# Editing an antibody Fv against a Bacillota RNA-binding protein

The target was the Bacillota RNA-binding protein SAMN04488025_12223, or possibly one domain of it: MSYEKVKEAKSLLIGTKQTKKAIEQGKVQEVVVAQDADQHVISPVISMCRNRGIAVTYVDSMKELGKACGIEVGAATAAILKE

The starting binder was an antibody Fv: VH: QVQLVQSGAEVKKPGSSVKVSCKASGYTALYFWISWVRQAPGQGLEYLGIIRIYSGITNYNEKFKGRVTITADKSTSTAYMELSSLRSEDTAVYYCARAKNEISGVGKSIDVWGQGTMVTVSS VL: DVVMTQSPLSLPVTLGQPASISCRSSQSLLDSFDNTYLYWFQQRPGQSPRRLIYKVSNRDSGVPDRFSGSGSGTDFTLKISRVEAEDVGVYYCMQNRQSPYTFGQGTKLEIK

The two are predicted to dock like this:
């Protein structure tokens, strides 16, 4: 379900700074956010998505999100890029 | 801690096909991409294509499209590369290599390589 | 396809002396996120390739600090500050900015 979109994505941007930049550039299809991440980190990303009509999916674990992204650390956000 | 173990060496006749396996193990192995790269004797490296084991999404070097088929079995975390219509110039070591998503950027970073599979095509 | 051109292709070096390998791409490897998709691999005789440097200048874990990468856009350099006997092998640059991923021709480093 929620992690599945990340597991199946062709192009991901991982990390909140690059995600914000990609949102501003209109390159983001949707964003997956880990609920156990620091709220100060994820709230700006969520707000930017809402203001632009970009879908936000919530998942429960930074560790599991990082795993689903195919990286060796946890992830607070994963942006699925437009093709 | 990631390991890629490939199937053994093969000797093939021209016109036949070969299928090389690459079993991935370790943390997050299922969600990696596996790339395939070959190296003819005494020569450089040539990219064939890439697959994400979990989803089966592929991308091929257009030079080989039509002769190369890359597949995966996510239940065993194994990727396969099949090369058809073999010619003597296909004699090479075939490597699989992990390509993981970048923490910064959008690329798939090749880092861990399998041991290689020698494929010899001779009449 | 992005063409990756290395020079020199053969590099005999005296032990303890520096070595420098150039790699040039036919297109910029920089994206709009300020990432540059240039990598260096080492292949020792009889072994699989090993990644040394990712994203131009970042050393992988376990790579000695005598290896350094630099460059931008289309021009890149791998430097070894003091060549050791274990550094013998072929060095490849690679780009993954665009598919297909492409490698340089390789630079064979030898002790003279």

Binder residues carry VH or VL, and unprefixed residues belong to the target. Numbering is sequential along each chain and follows no antibody scheme.

The site combined helices with loops that exposed their backbone. At the start, CDR-H1 and CDR-H2 met the helical residues E4, K7, E8, K67 and A68. CDR-H3 reached the loop around E72 and the strand at L13, while CDR-L1 lay along the helix from Q18 to Q25. All structures and binding effects described here, however plausible, were computed rather than measured. Each variant was compared with the parent, meaning the best design up to that point.

(1) With VH N101->Q + VH S104->R + VH G107->S, the binder's predicted affinity rose. In CDR-H3, VH N101 had hydrogen-bonded to the backbone of C69; the longer glutamine reached the backbone of L12 instead and rested against I14 and I71. VH R104 replaced the serine's hydrogen bond to Q18 with packing and made a main-chain bond to I14. VH 107 had no lasting contact either way. This variant alone could not apportion the credit, and all three edits were carried forward.

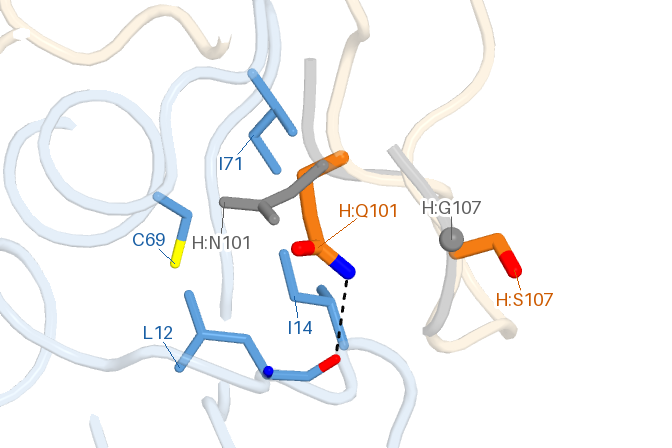
VH N101->Q and VH G107->S, with old side chains in gray, new ones in orange, and target L12, I14, C69 and I71 in blue. Here and below, any dashes link polar atoms that lie close in one sampled model; the discussion ignores those that don't recur across predictions.

(2) Following VH T28->N, modelled binding was essentially unaltered. The CDR-H1 asparagine lay against K67 as threonine had, and added hydrogen bonds to the backbone of K67 and I71. However, VH R52 lost its bond to the A9 backbone and VH Y54 left E8, which may have cancelled the gain. The parent was kept.

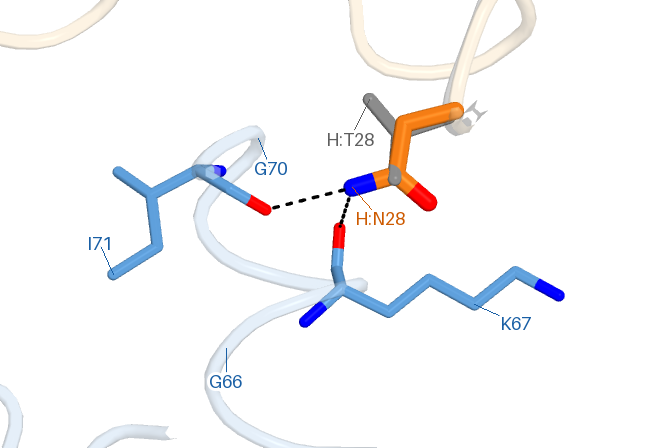
VH T28->N beside target G66, K67, G70 and I71.

(3) VH T28->N + VH I57->N could be thought of as a predicted upgrade to binding. VH N28 again bonded to the K67 backbone. In CDR-H2, VH I57 had leaned on K10, whereas asparagine hydrogen-bonded to the backbone of E8. VH F32 also settled onto G70, I71 and E72, although contacts with A9, E8 and L13 were lost elsewhere. Since VH T28->N alone had been neutral, the gain probably came from VH I57->N, by itself or in concert with it. Both edits entered the parent.

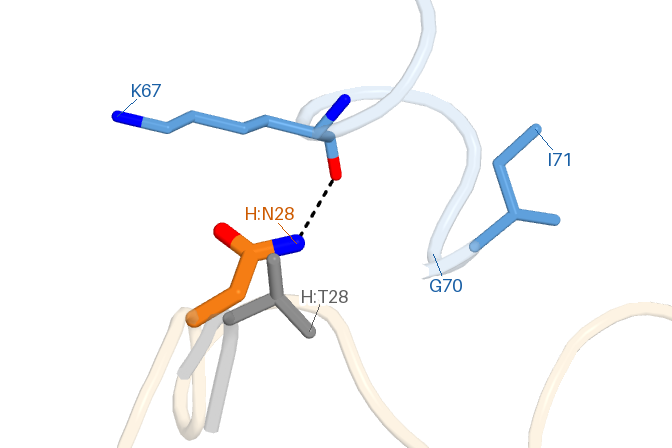
VH T28->N beside target K67, G70 and I71.

(4) Binding-wise, the VH R98->K + VH R104->L variant was predicted to be severely impaired. Lysine kept the charge of VH R98 but lost its salt bridge with E72, suggesting that arginine's reach mattered. VH L104 still touched Q18 but lacked the main-chain bond to I14, and VH F32 slipped off G70 and I71. Neither edit was kept.

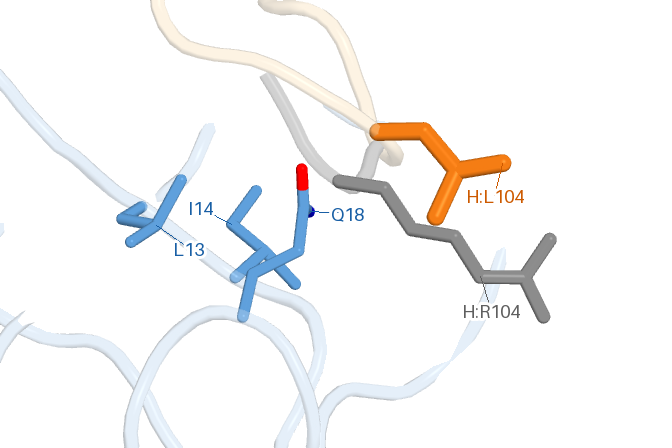
VH R104->L beside target L13, I14 and Q18.

(5) When the binder underwent VH Q101->H + VH I103->L, its complex was expected to form about as readily. Histidine preserved the glutamine's bonds to the L12 and G70 backbones, so another polar side chain could apparently do the job. VH L103 packed against I71, which isoleucine had only grazed, but VH N28 lost its bond to K67. The parent stood.

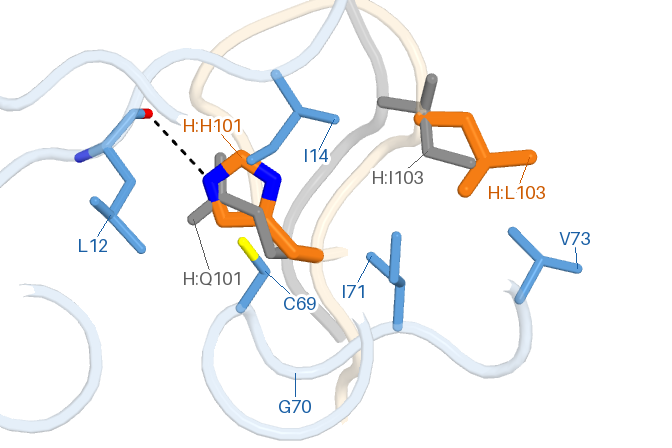
VH Q101->H + VH I103->L among target L12, I14, G70, I71 and V73.

(6) With VH R52->G + VH E102->W, predicted affinity fell sharply. VH R52 in CDR-H2 had hydrogen-bonded to the backbone of V6, K7 and A68, tying together two helices, while VH E102 had only brushed I14. The variant could not be placed reliably on the target, so its contacts were unknown. Losing the arginine was a plausible cause, though the bulky tryptophan may have contributed. Both edits were dropped.

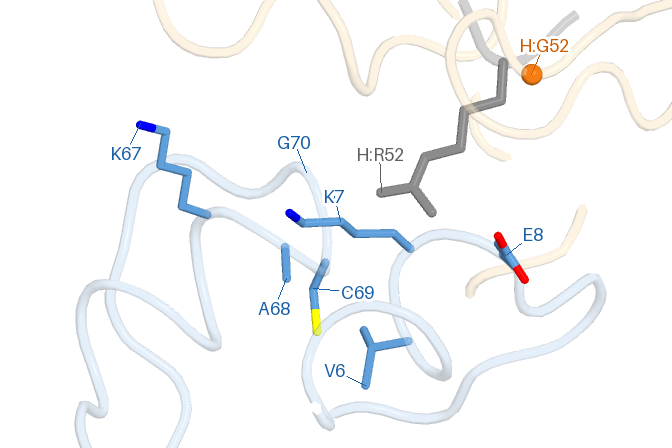
VH R52->G near target V6, K7, E8, K67 and A68.

(7) Following VH K108->G, computed binding was greatly reduced. This CDR-H3 lysine had made only glancing contact with K10, and glycine made no steady contact, so direct interactions hardly explained the loss. Glycine may have loosened the loop and its neighbours, which would fit VH F32 leaving G70 and I71. The lysine stayed.

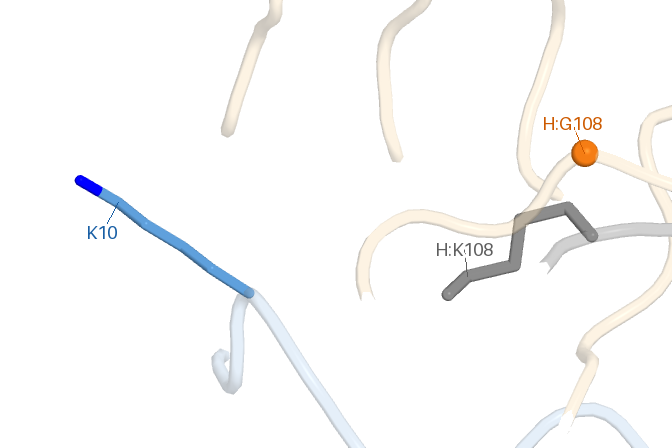
VH K108->G near target K10.

(8) VL S99->N amounted to a neutral edit for predicted binding. Neither small polar residue engaged the target steadily from this CDR-L3 position, and the parent was retained.

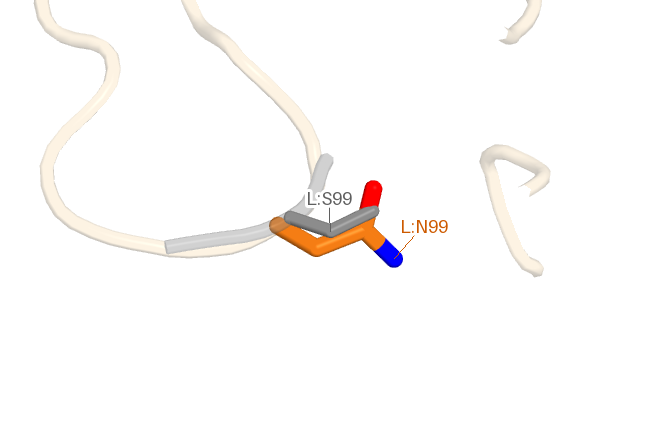
VL S99->N, with no target residue near enough to draw.

(9) In modelled binding, the VH Y27->E + VH Y54->K + VH Q101->L variant was badly impaired. In the parent, VH Y27 had rested on K67, VH Y54 had bonded to E4 and lain against K7, and VH Q101 had bonded to the L12 backbone. No dependable arrangement of the new complex emerged. Charges complementary to K67 and E4 apparently could not make up for the lost rings and amide, though no single edit could be blamed. All were discarded.

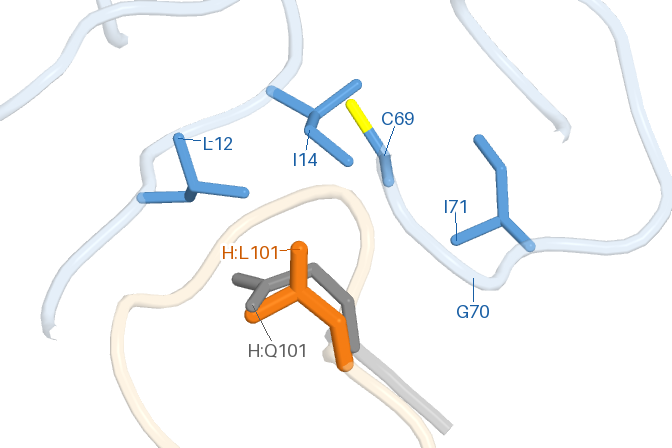
VH Q101->L among target L12, I14, C69, G70 and I71.

(10) Once the binder underwent VH F32->E + VH N57->G + VL D34->N, its complex was predicted to form far less readily. The VH F32 ring had covered G70, I71 and E72; glutamate instead put a negative charge beside E72, where repulsion was likely. VH G57 lost the bond to the E8 backbone, and neutral VL N34 lost the salt bridge with K21. Any of these could have hurt, and none was kept.

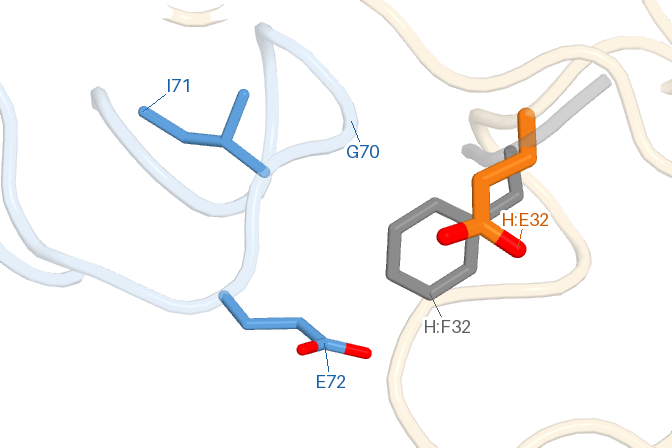
VH F32->E beside target G70, I71 and E72.

(11) With VH F32->Y + VH G105->M, computed affinity dropped steeply. Tyrosine held on to G70 but not I71 or E72, and VH Y27 and VH N28 came away from K67. Methionine, like the glycine before it, only skimmed L12 and L13. The added hydroxyl or the added CDR-H3 bulk may have shifted the fit. The parent remained.

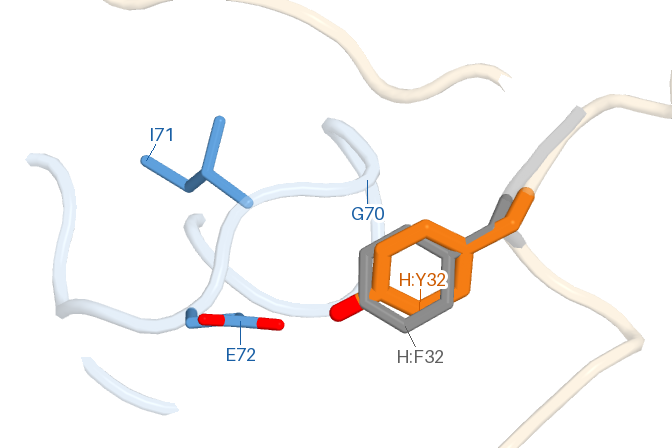
VH F32->Y beside target G70, I71 and E72.

(12) Following VH Y31->H + VH R52->G + VH G105->I, predicted binding was reduced. Histidine still lay against K7 but lost the tyrosine's hydrogen bond to it and its contact with K67. VH G52 gave up the arginine's backbone bonds, and VH I105 gained no firm contact. The result again suggested a role for VH R52 without isolating it, and the edits were set aside.

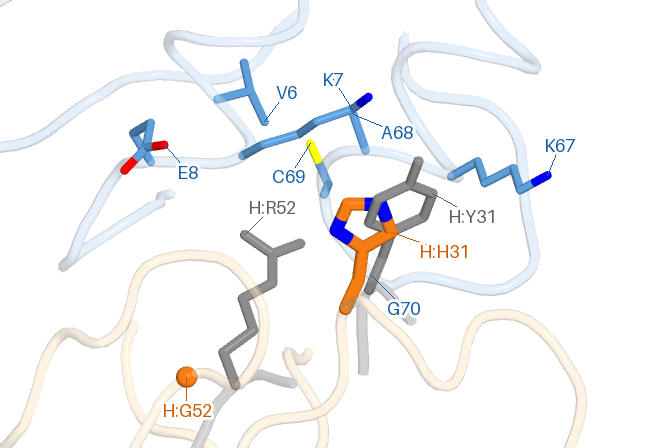
VH Y31->H and VH R52->G near target V6, K7, E8, K67 and A68.

(13) VL N35->F could be regarded as an upgrade to modelled binding. This CDR-L1 position had no steady target contact in either the parent or the variant. Nearby, VL S32 gained a hydrogen bond to Q25, while VL F33 left Q18 and VL D34 lost its salt bridge with K21; VH W33 also came to rest on G70. These mixed changes gave no clear explanation, though the ring may have reshaped the loop. The edit was carried forward.

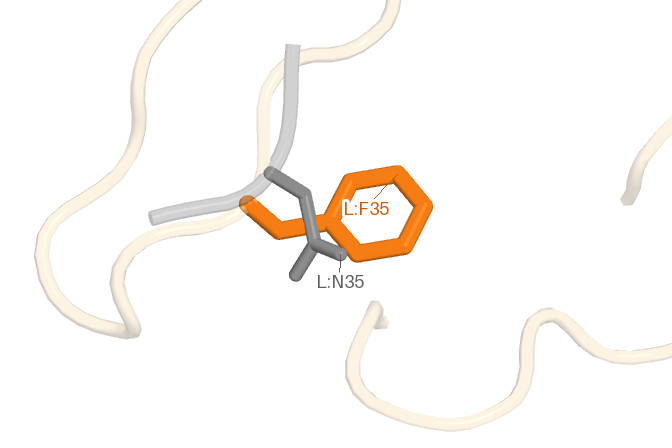
VL N35->F, with no target residue near enough to draw.

(14) Binding-wise, the VH Q101->N variant was impaired in the prediction. Restoring the starting asparagine kept the main-chain bond with G70 and brought contact with I14, but forfeited the bond to L12 and the packing on L12 and I71. This isolated one edit of variant 1 and suggested that glutamine's extra methylene supplied useful reach. Glutamine stayed.

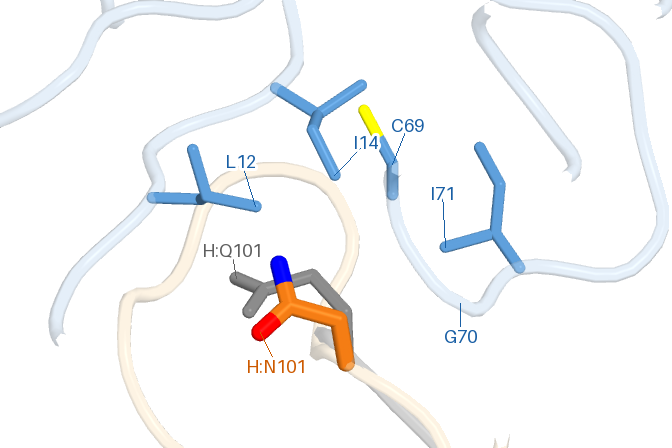
VH Q101->N among target L12, I14, C69, G70 and I71.

(15) When the binder underwent VH E102->K + VL F33->W + VL D34->W, its complex was expected to form much less readily. VL F33 had nestled among L13, K21, A22, Q25 and K27, whereas VH E102 and VL D34 had scarcely met the target. The new contacts could not be modelled with confidence. Adjacent tryptophans may have crowded the helix, or the charge reversal may have disturbed CDR-H3. The parent was kept.

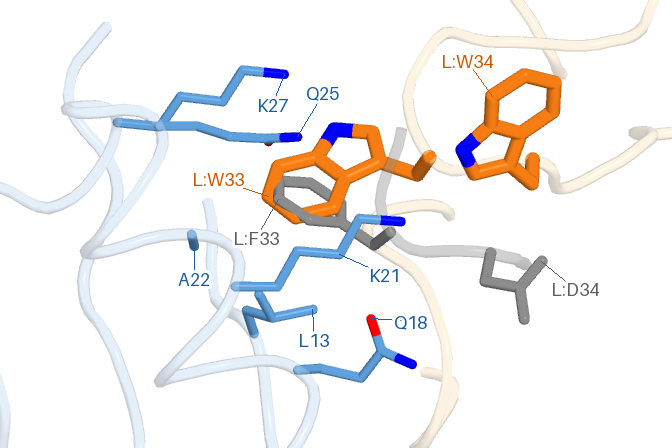
VL F33->W and VL D34->W near target L13, Q18, K21, A22, Q25 and K27.

(16) With VH I103->P, predicted affinity fell. Isoleucine had packed against I71, while proline only grazed I14. VH Q101 also lost its packing on L12, as did VH Y27 and VH N28 on K67. Proline probably both removed a hydrophobic contact and constrained the loop, and it was not adopted.

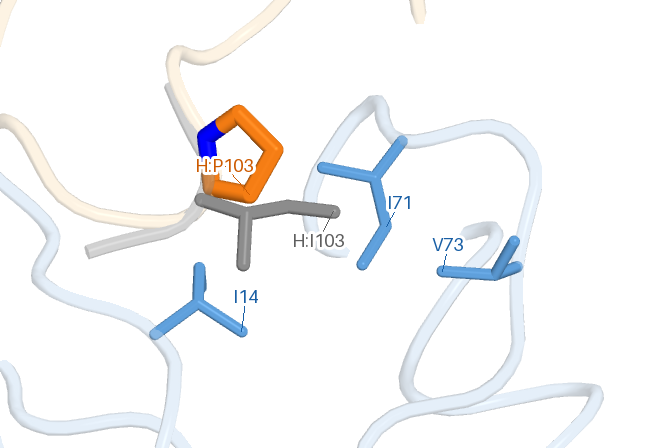
VH I103->P near target I14, I71 and V73.

(17) Following VH Q101->L + VH I103->L + VL S32->G, modelled binding was strongly reduced. Between them, the leucines covered L12, I14, I71 and V73, but VH L101 could not make the side-chain bond to the L12 backbone. VL G32 lost the serine's bonds to Q25 and K27, bonding through its backbone to K21 instead. Extra hydrophobic contact apparently did not repay the polar losses, and the edits were dropped.

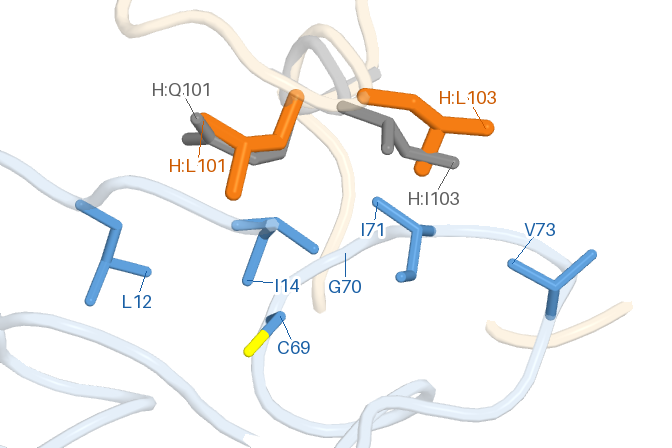
VH Q101->L and VH I103->L among target L12, I14, G70, I71 and V73.

The best design was variant 13, which carried VH T28->N + VH I57->N + VH N101->Q + VH S104->R + VH G107->S + VL N35->F. It was predicted to bind far better than the start, with a confidently modelled interface.

Its sequence was: VH: QVQLVQSGAEVKKPGSSVKVSCKASGYNALYFWISWVRQAPGQGLEYLGIIRIYSGNTNYNEKFKGRVTITADKSTSTAYMELSSLRSEDTAVYYCARAKQEIRGVSKSIDVWGQGTMVTVSS VL: DVVMTQSPLSLPVTLGQPASISCRSSQSLLDSFDFTYLYWFQQRPGQSPRRLIYKVSNRDSGVPDRFSGSGSGTDFTLKISRVEAEDVGVYYCMQNRQSPYTFGQGTKLEIK

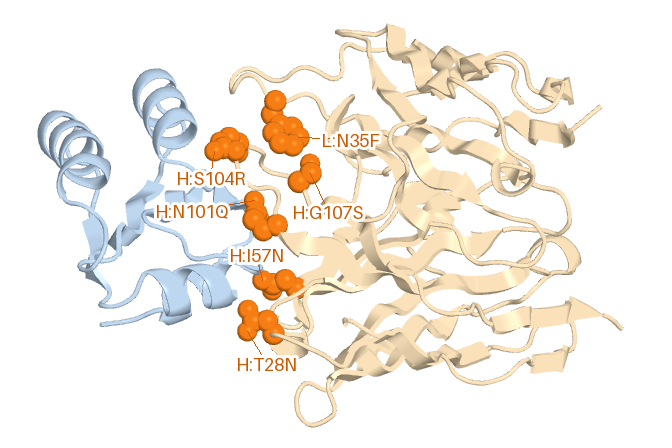
The whole final complex, with the target in pale blue, the binder in pale orange and side chains that differ from the start as orange spheres.

The predictions favored polar side chains that reached the target's exposed backbone. The clearest case was VH 101, where glutamine bonded to L12, histidine appeared tolerable and asparagine fell short. Asparagines at VH 28 and VH 57 and arginine at VH 52 played similar roles. Around I71 and E72, the favored design used phenylalanine at VH 32, an aliphatic residue at VH 103, and the positive charges of VH R98 and VH K100. Tyrosines at VH 27, VH 31 and VH 54 covered K67 and K7, while VL S32 and VL F33 held the region around Q25. Phenylalanine at VL 35 helped without any steady contact of its own.

The predictions disfavored glycine at VH 108 and proline at VH 103. Less directly, because the edits came in combinations, they also argued against removing VH R52 or VH R98, placing an acid beside E72, putting leucine at VH 101, and adding bulk at VH 105, VL 33 or VL 34.